Side-chain changes at a nanobody interface with a diatom GrpE homolog

The site on this GrpE protein homolog from Bacillariophyta is largely nonpolar, with aromatic and aliphatic side chains spread over a helix and nearby strands, and a few polar and basic residues among them. A binder must cover this uneven surface without crowding it or burying unpaired polar groups. All structures and binding outcomes described here are computational predictions, not measurements.

Target sequence: MLDALDNFDRAFGSVEAESDFEKEVEAKYKAAYDLILETFKKLGVEQVETVGVEFDYEFHQAVMQKPSEEYEEGIVCEELAKGFKLNDQLIRAAMVVVAV

Starting nanobody (VHH, 124 residues): EVQLVESGGGLVRAGGSLRLSCAASLRTSDIEFLVYGWFRQDPGKEREFVAAISSDGRITSYPDSVKGRFTISKDNARNAVYLQMNNLKPEDTAVYYCAVLVLGLRSDELSLYWGQGTQVTVSS

Folding the sequences together gives this model.
């Protein structure tokens, strides 16, 4: 029962699959991953948004700051570790890098 | 390498109570437990969310269908999760599954583990 995500990495090794079999395997892995995420969304579990949003001290832990060509000052420019929340309450802060 | 074992199911009359248990068997330091949950499934129907609790026990979640009747709890010392089901109704009849969402600390991947299920039957 625990292998859906473990099989996930193996399937994506075939980036430009030409055969019907390779395309079918890739599609099945994406469907399984989405199903797991949808199940946990029903529980009220969500990932903390990171790259591209304004830094939020309630949900993010800034590990470092660095200049960014892509993002304005105060915007999260990199995710170092995933964060999670349950019913909008913090379970685990995301560790991020903030643009300066 | 997480193993979940449910127990406590059985036959009960409407209005009665049952307490389900889920023991988690741990082994590795490379994962972080995030959320434990209970789900249920009638034959021929989709699996239904019943209750969730954060791994530290502080945050709980329930759908309206069981709110006020079911309580999820966690014993930090025993690494066990419980579902107290009160005022049971025939529509609560189902196989109940324990589940846990974990995060691989090296892989940064989510994994979902399920138990084998325990039958709850509520007679009218």
């Amino acid at each position: 029962m625990l292998d859906a995500l473990d099989n996930f990495d193996r399937a994506f090794g075939s980036v430009e699959a030409e055969s019907d079999f390779e395309k079918e395997v890739e599609a099945k892995y994406k469907a399984a991953y989405d199903l797991i995420l949808e199940t946990f969304k029903k529980l009220g579990v969500e990932q903390v948004e990171t790259v591209g949003v304004e830094f939020d001290y309630e949900f993010h832990q800034a590990v470092m700051q660095k200049p960014s060509e892509e993002y304005e000052e105060g915007i999260v420019c990199e995710e170092l570790a995933k964060g999670f929340k349950l019913n909008d309450q913090l379970i685990r802060a995301a560790m991020v890098v903030v643009a300066v | 390498e997480v193993q979940l074992v449910e127990s406590g199911g059985g036959l009960v009359r409407a209005g009665g109570s049952l307490r389900l248990s889920c023991a988690a068997s741990l082994r590795t330091s490379d994962i972080e437990f995030l959320v434990y949950g209970w789900f249920r499934q009638d034959p021929g129907k989709e699996r239904e969310f019943v209750a969730a609790i954060s791994s530290d026990g502080r945050i709980t979640s329930y759908p309206d269908s069981v709110k006020g009747r079911f309580t999820i709890s966690k014993d930090n010392a025993r690494n066990a999760v419980y579902l107290q089901m009160n005022n049971l109704k025939p529509e609560d009849t189902a196989v109940y599954y324990c589940a846990v969402l974990v995060l691989g600390l090296r892989s940064d991947e989510l994994s979902l583990y399920w138990g084998q299920g325990t039958q709850v039957t509520v007679s009218s």

Numbering is sequential along each chain and follows no antibody scheme. Initially, binder F39, F49, L101 and L112 lie against the target helix, while binder L34, L103 and L110 gather around target F84 on a strand. Binder E32 and D108 form salt bridges with target R92 and K82, respectively. Each candidate is made from the best design so far.

1. Judged against the starting design, the L34P variant's predicted hold on the target is looser. L34, in CDR1, rests against target F84, whereas the proline variant cannot be placed reliably on the target. Proline shortens the nonpolar side chain and restricts the backbone, and either effect could be responsible. The starting design is retained.

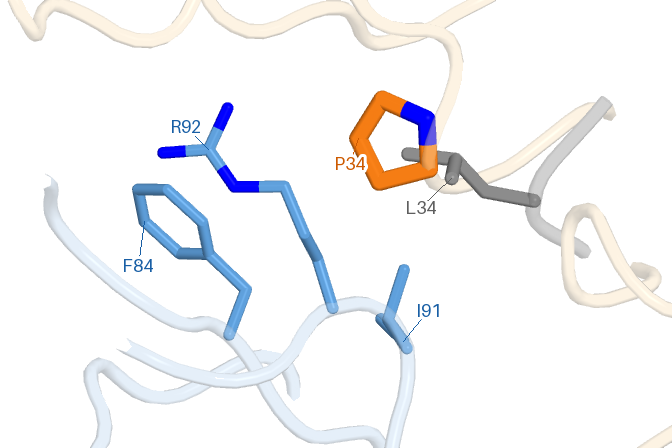
Binder mutation L34P near target F84, I91 and R92, with the old side chain in gray, the new one in orange and target residues in blue. Each close-up shows one of several predicted models, with close polar atoms joined by dashes; the text counts only contacts that most of the models share.

2. With I59V and D108Y together, affinity for the target is expected to decrease. I59 in CDR2 contacts target L86 and Q89, and D108 in CDR3 pairs with target K82 while lying near the like-charged E79. The candidate has no dependable binding geometry. Losing a methyl group and a salt bridge may outweigh any relief of repulsion, but the two effects cannot be separated. Neither mutation is kept.

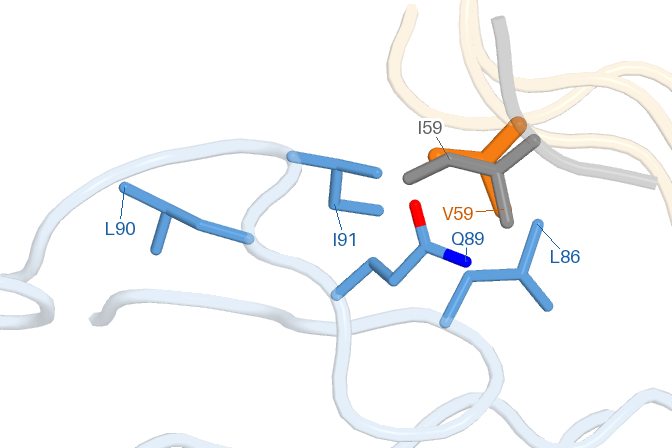
Binder mutation I59V with target L86, Q89, L90 and I91.

3. The combination of L34T and L112W is predicted to disfavor complex formation. L34 contacts target F84, and L112 in CDR3 lies against target I36 and F40; the placement of their replacements is uncertain. Threonine offers less nonpolar surface and tryptophan demands more room, so either could disturb the fit. The starting design remains in place.

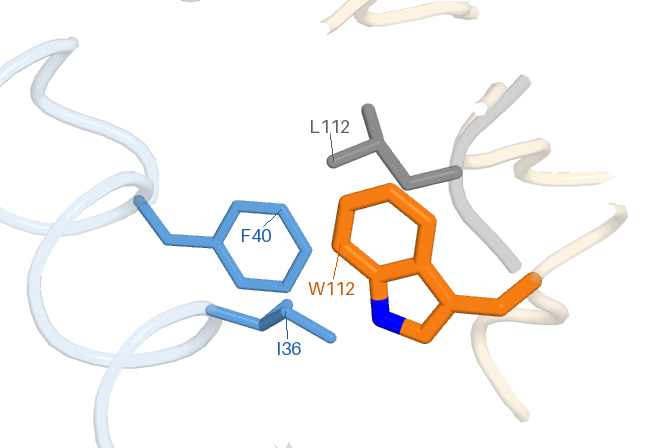
Binder mutation L112W with target I36 and F40.

4. Y36I together with L103V seems to help binding in the model. In CDR1, binder Y36 has no stable target contact, and its replacement only grazes target F40. In CDR3, valine preserves the leucine's contacts with target F84 and R92. The binder also shifts: its framework residue F39 gains target I36 and F40, and its F49 gains target T39. Meanwhile, binder F39 and A52 lose their packing against target L43, as does binder V35 against target V45. The benefit may come from this reseating on the helix, although neither mutation can be credited alone. Both are carried forward.

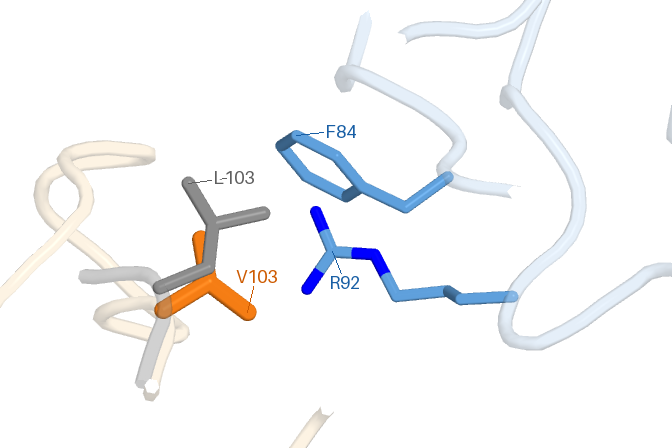
Binder mutation L103V with target F84 and R92, the old binder superimposed on the new pose.

5. With S61Q in place, the binder is predicted to outperform the best design so far. In the shifted pose, S61 in CDR2 makes only marginal contact with target L43. Glutamine lies against that residue and hydrogen bonds to its backbone. Its greater length probably spans a gap that serine no longer bridges, providing both nonpolar contact and a polar partner for the main chain. S61Q is carried forward.

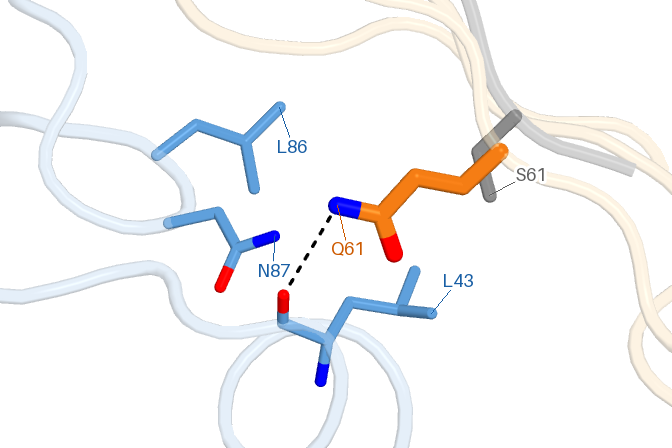
Binder mutation S61Q with target L43, L86 and N87.

6. Judged against the best design so far, the candidate with L34F and I59Y has a much looser predicted hold. Binder L34 now contacts target F84 and I91, and binder I59 contacts target L86 and Q89. No reliable complex emerges with the aromatic replacements. The rings may be too bulky for this part of the strand surface, though their separate effects are unknown. Both are discarded.

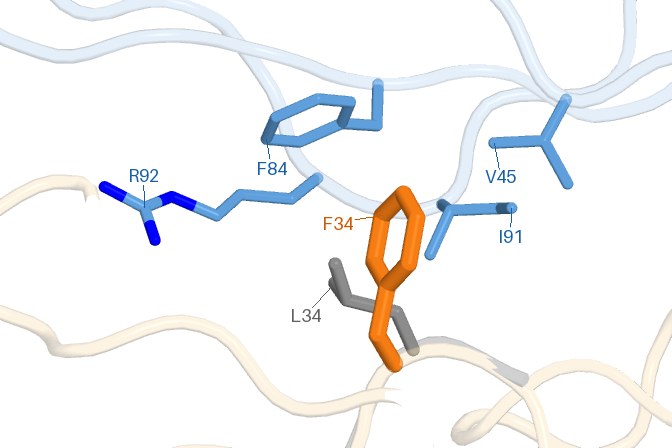
Binder mutation L34F with target V45, F84, I91 and R92.

7. With L112I, affinity for the target is expected to increase. Both isomers contact target Y33, I36, L37 and F40, but the isoleucine residue adds a hydrogen bond from its backbone to target Y33. Elsewhere, binder L101 gains target V45, and binder D108 loses its salt bridge with target K82. Isoleucine's shape may position the CDR3 main chain for the new bond while maintaining nonpolar coverage of the helix. L112I is carried forward.

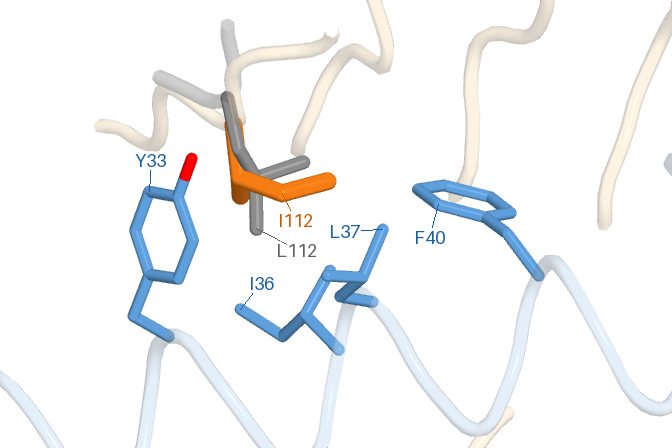
Binder mutation L112I with target Y33, I36, L37 and F40.

8. Pairing L34F with I112V is predicted to strongly disfavor complex formation. Binder F34 retains target F84 and I91 and reaches R92, while binder E32 stops packing against that arginine. Binder V112 keeps the same helical neighbors but lacks the backbone hydrogen bond to target Y33, and binder A99 gains target F40. Crowding near the arginine, poorer anchoring by the smaller valine, or both could outweigh the added contacts. The candidate is dropped.

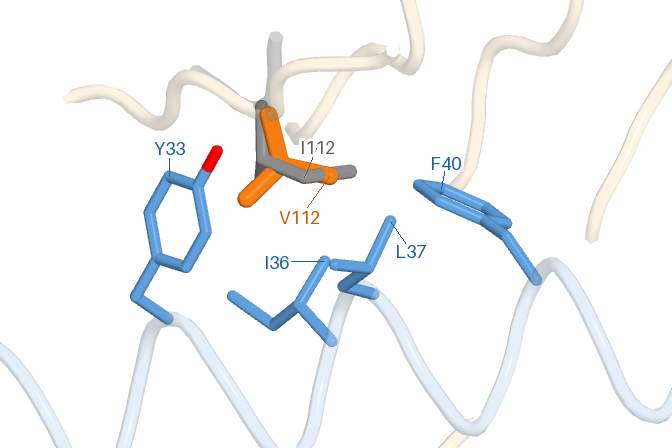
Binder mutation I112V with target Y33, I36, L37 and F40.

9. L105E seems binding-neutral in the model. At this CDR3 position, leucine and glutamate alike only brush target R92, and no salt bridge appears. The side chain probably remains largely in solvent, where an opposite charge nearby brings little benefit. L105 is retained.

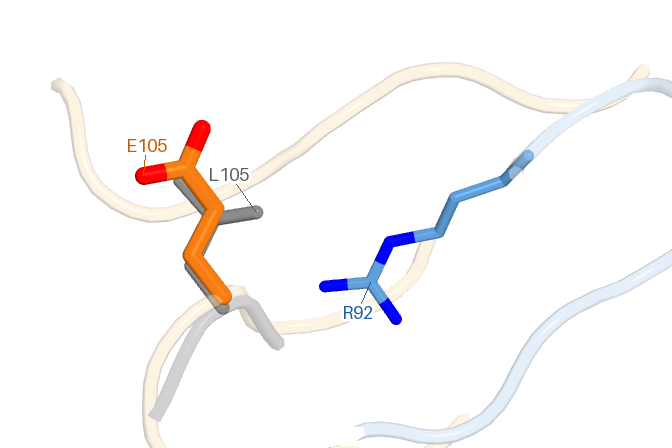
Binder mutation L105E with target R92.

10. With Q61S and S111Y in place, the binder is predicted to fall far short of the best design so far. Serine at binder position 61 loses the hydrogen bond to the target L43 backbone and merely skims L43, L86 and N87. In CDR3, position 111 exchanges a faint contact with target Y33 for one with F40. The pose shifts, with binder F39 trading target I36 and F40 for L43, binder L34 trading target I91 for R92, and binder F49 gaining target K42. The reversion probably contributes, given candidate 5, but the tyrosine's share is unresolved. Neither is kept.

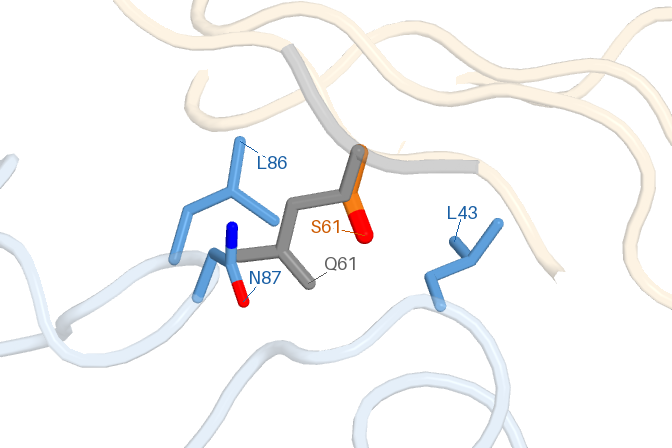
Binder mutation Q61S with target L43, L86 and N87, the old binder superimposed on the new pose.

11. Judged against the best design so far, the L110V variant's computed hold is much looser. Either side chain at this CDR3 position contacts target F84, but with valine the binder moves. Its F39 leaves target I36 and F40 for L43, and its E32 no longer lies against target R92. Binder D108 regains the salt bridge with target K82 but also approaches the acidic E79. Leucine's reach may allow the loop to meet F84 while the framework stays seated on the helix. L110 is retained.

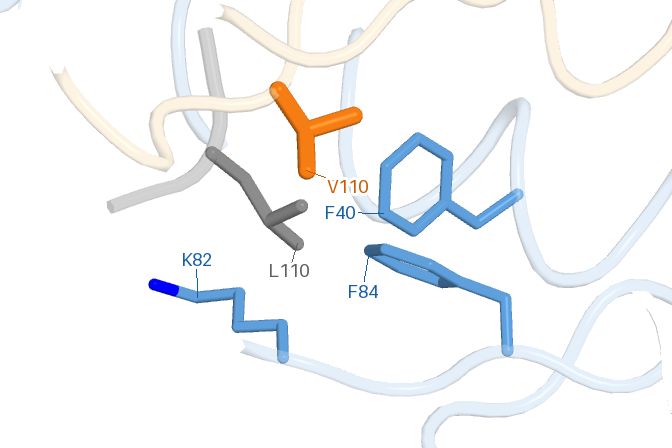
Binder mutation L110V with target F40, K82 and F84.

12. With S111T, affinity for the target is expected to decrease. Serine makes glancing contact with target Y33, and threonine does the same with target Y33 and R10. These slight contacts do not explain the loss. S111 is retained.

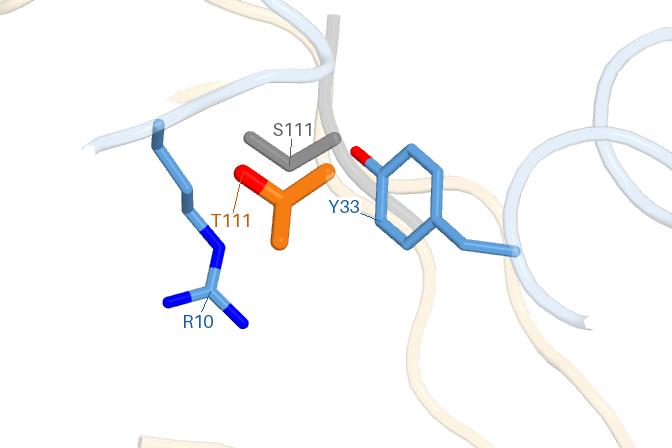
Binder mutation S111T with target R10 and Y33.

13. L34R combined with L101W is predicted to strongly disfavor complex formation. Binder L34 contacts target F84 and I91, and L101 in CDR3 contacts target F40 and V45. The candidate's placement is too uncertain to assign new contacts. A charge among nonpolar neighbors and an oversized indole ring are both plausible causes. Both leucines stay.

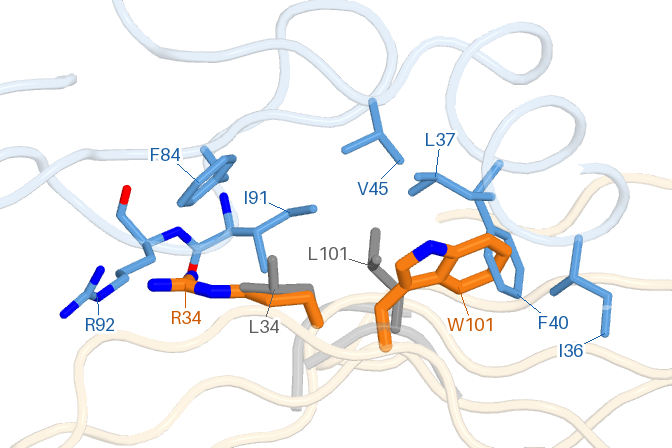
Binder mutations L101W and L34R with target I36, L37, F40, V45, F84, I91 and R92, the variant superimposed on the earlier design's pose.

14. I112D seems to hurt modelled binding severely. Isoleucine covers target Y33, I36, L37 and F40 and hydrogen bonds to Y33 through its backbone, whereas the aspartate variant yields no trustworthy arrangement. A short carboxylate side chain would cover this patch poorly and have to shed water without a compensating positive charge, which likely accounts for the loss. I112 is retained.

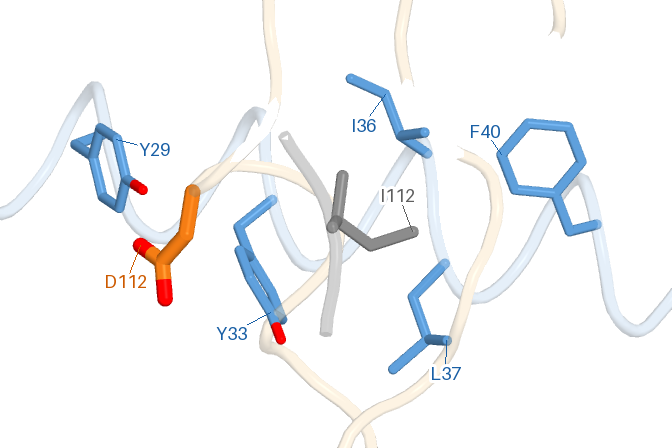
Binder mutation I112D with target Y29, Y33, I36, L37 and F40, the variant superimposed on the earlier design's pose.

15. With L105P and I112L in place, the binder is predicted to underperform the best design so far by a wide margin. Binder position 105 stays at the fringe of target R92. Binder L112 keeps the nonpolar helix contacts but loses the backbone hydrogen bond to target Y33, consistent with candidate 7. Proline may add a penalty by constraining CDR3, though it is not examined alone. Both mutations are discarded.

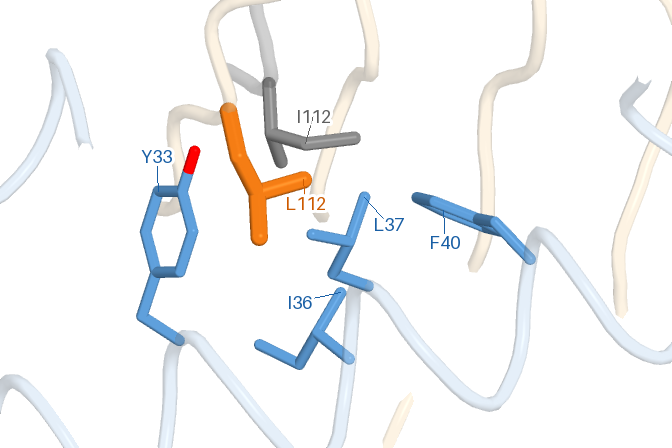
Binder mutation I112L with target Y33, I36, L37 and F40.

16. Judged against the best design so far, the S55Y variant's predicted hold is neither firmer nor looser. S55 in CDR2 scarcely reaches target I91, and tyrosine finds no lasting contact. The ring presumably lies outside the interface, where its bulk matters little. S55 is retained.

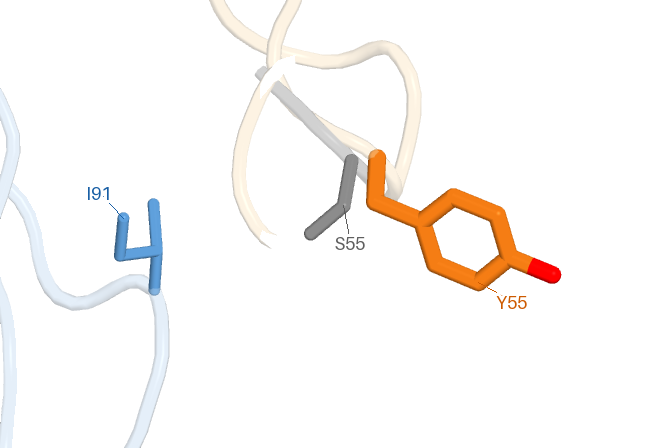
Binder mutation S55Y with target I91.

17. With R58S and L105V, affinity for the target is expected to decrease. R58 in CDR2 lightly touches target Q89 and L90, and serine makes no persistent contact. Binder V105, like the leucine, only grazes target R92. Such peripheral changes neither explain the result clearly nor identify the mutation responsible. The candidate is dropped.

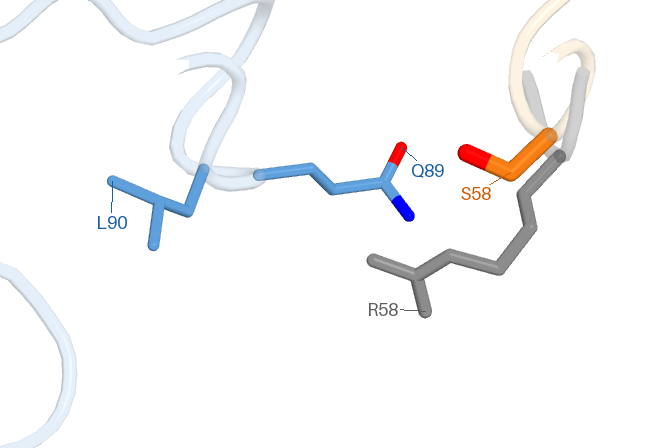
Binder mutation R58S with target Q89 and L90.

18. A52Y is predicted to strongly disfavor complex formation. A52 in CDR2 has only slight contact with target F40 and L43. Tyrosine lies against target L43 and L86 and hydrogen bonds to N87 and the L43 backbone. However, binder Q61 loses its own bond to that backbone, and binder I112 loses its bond to target Y33. The large ring appears to make its contacts at the expense of more valuable ones. A52 is retained.

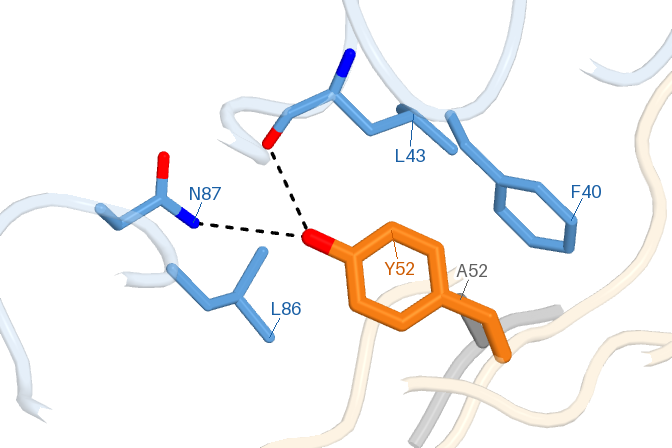
Binder mutation A52Y with target F40, L43, L86 and N87.

The best design overall is candidate 7, which carries Y36I, S61Q, L103V and L112I. It is predicted to bind far better than the starting design, and its interface is modelled with moderate confidence.

Final sequence: EVQLVESGGGLVRAGGSLRLSCAASLRTSDIEFLVIGWFRQDPGKEREFVAAISSDGRITQYPDSVKGRFTISKDNARNAVYLQMNNLKPEDTAVYYCAVLVVGLRSDELSIYWGQGTQVTVSS

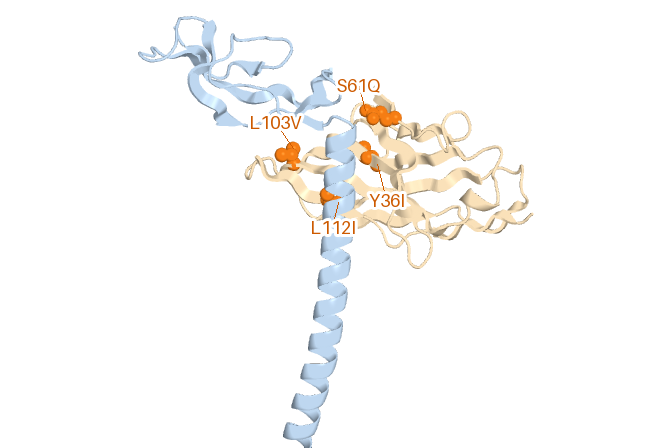
The whole final complex, with the target in pale blue, the binder in pale orange and the side chains that differ from the start as orange spheres.

For this target, the predictions favor a closely fitted nonpolar surface supported by hydrogen bonds that involve the main chain. On the helix, they favor isoleucine at binder position 112, covering target Y33, I36, L37 and F40 and bonding to Y33. The framework aromatics F39, F49 and W114, together with binder L101, extend that coverage. At binder position 61, glutamine is preferred to serine, apparently because it reaches the target L43 backbone.

On the strands, the favored design surrounds target F84 with the aliphatic binder residues L34, V103 and L110, and leucine is strongly preferred to valine at 110. The evidence for V103 comes only from its pairing with binder I36. Binder I59 covers target L86 and Q89, and the acidic binder residues E32 and D108 both pair with target R92.

The predictions argue against aspartate at binder position 112, tyrosine in place of the small A52, threonine at 111 and proline at 34. Every other replacement of L34 also fares worse, though always alongside a second mutation. Adding a charge at 105 or a ring at 55, both at the periphery, brings no predicted gain, and extra contacts appear not to help when they displace those that already seat the binder.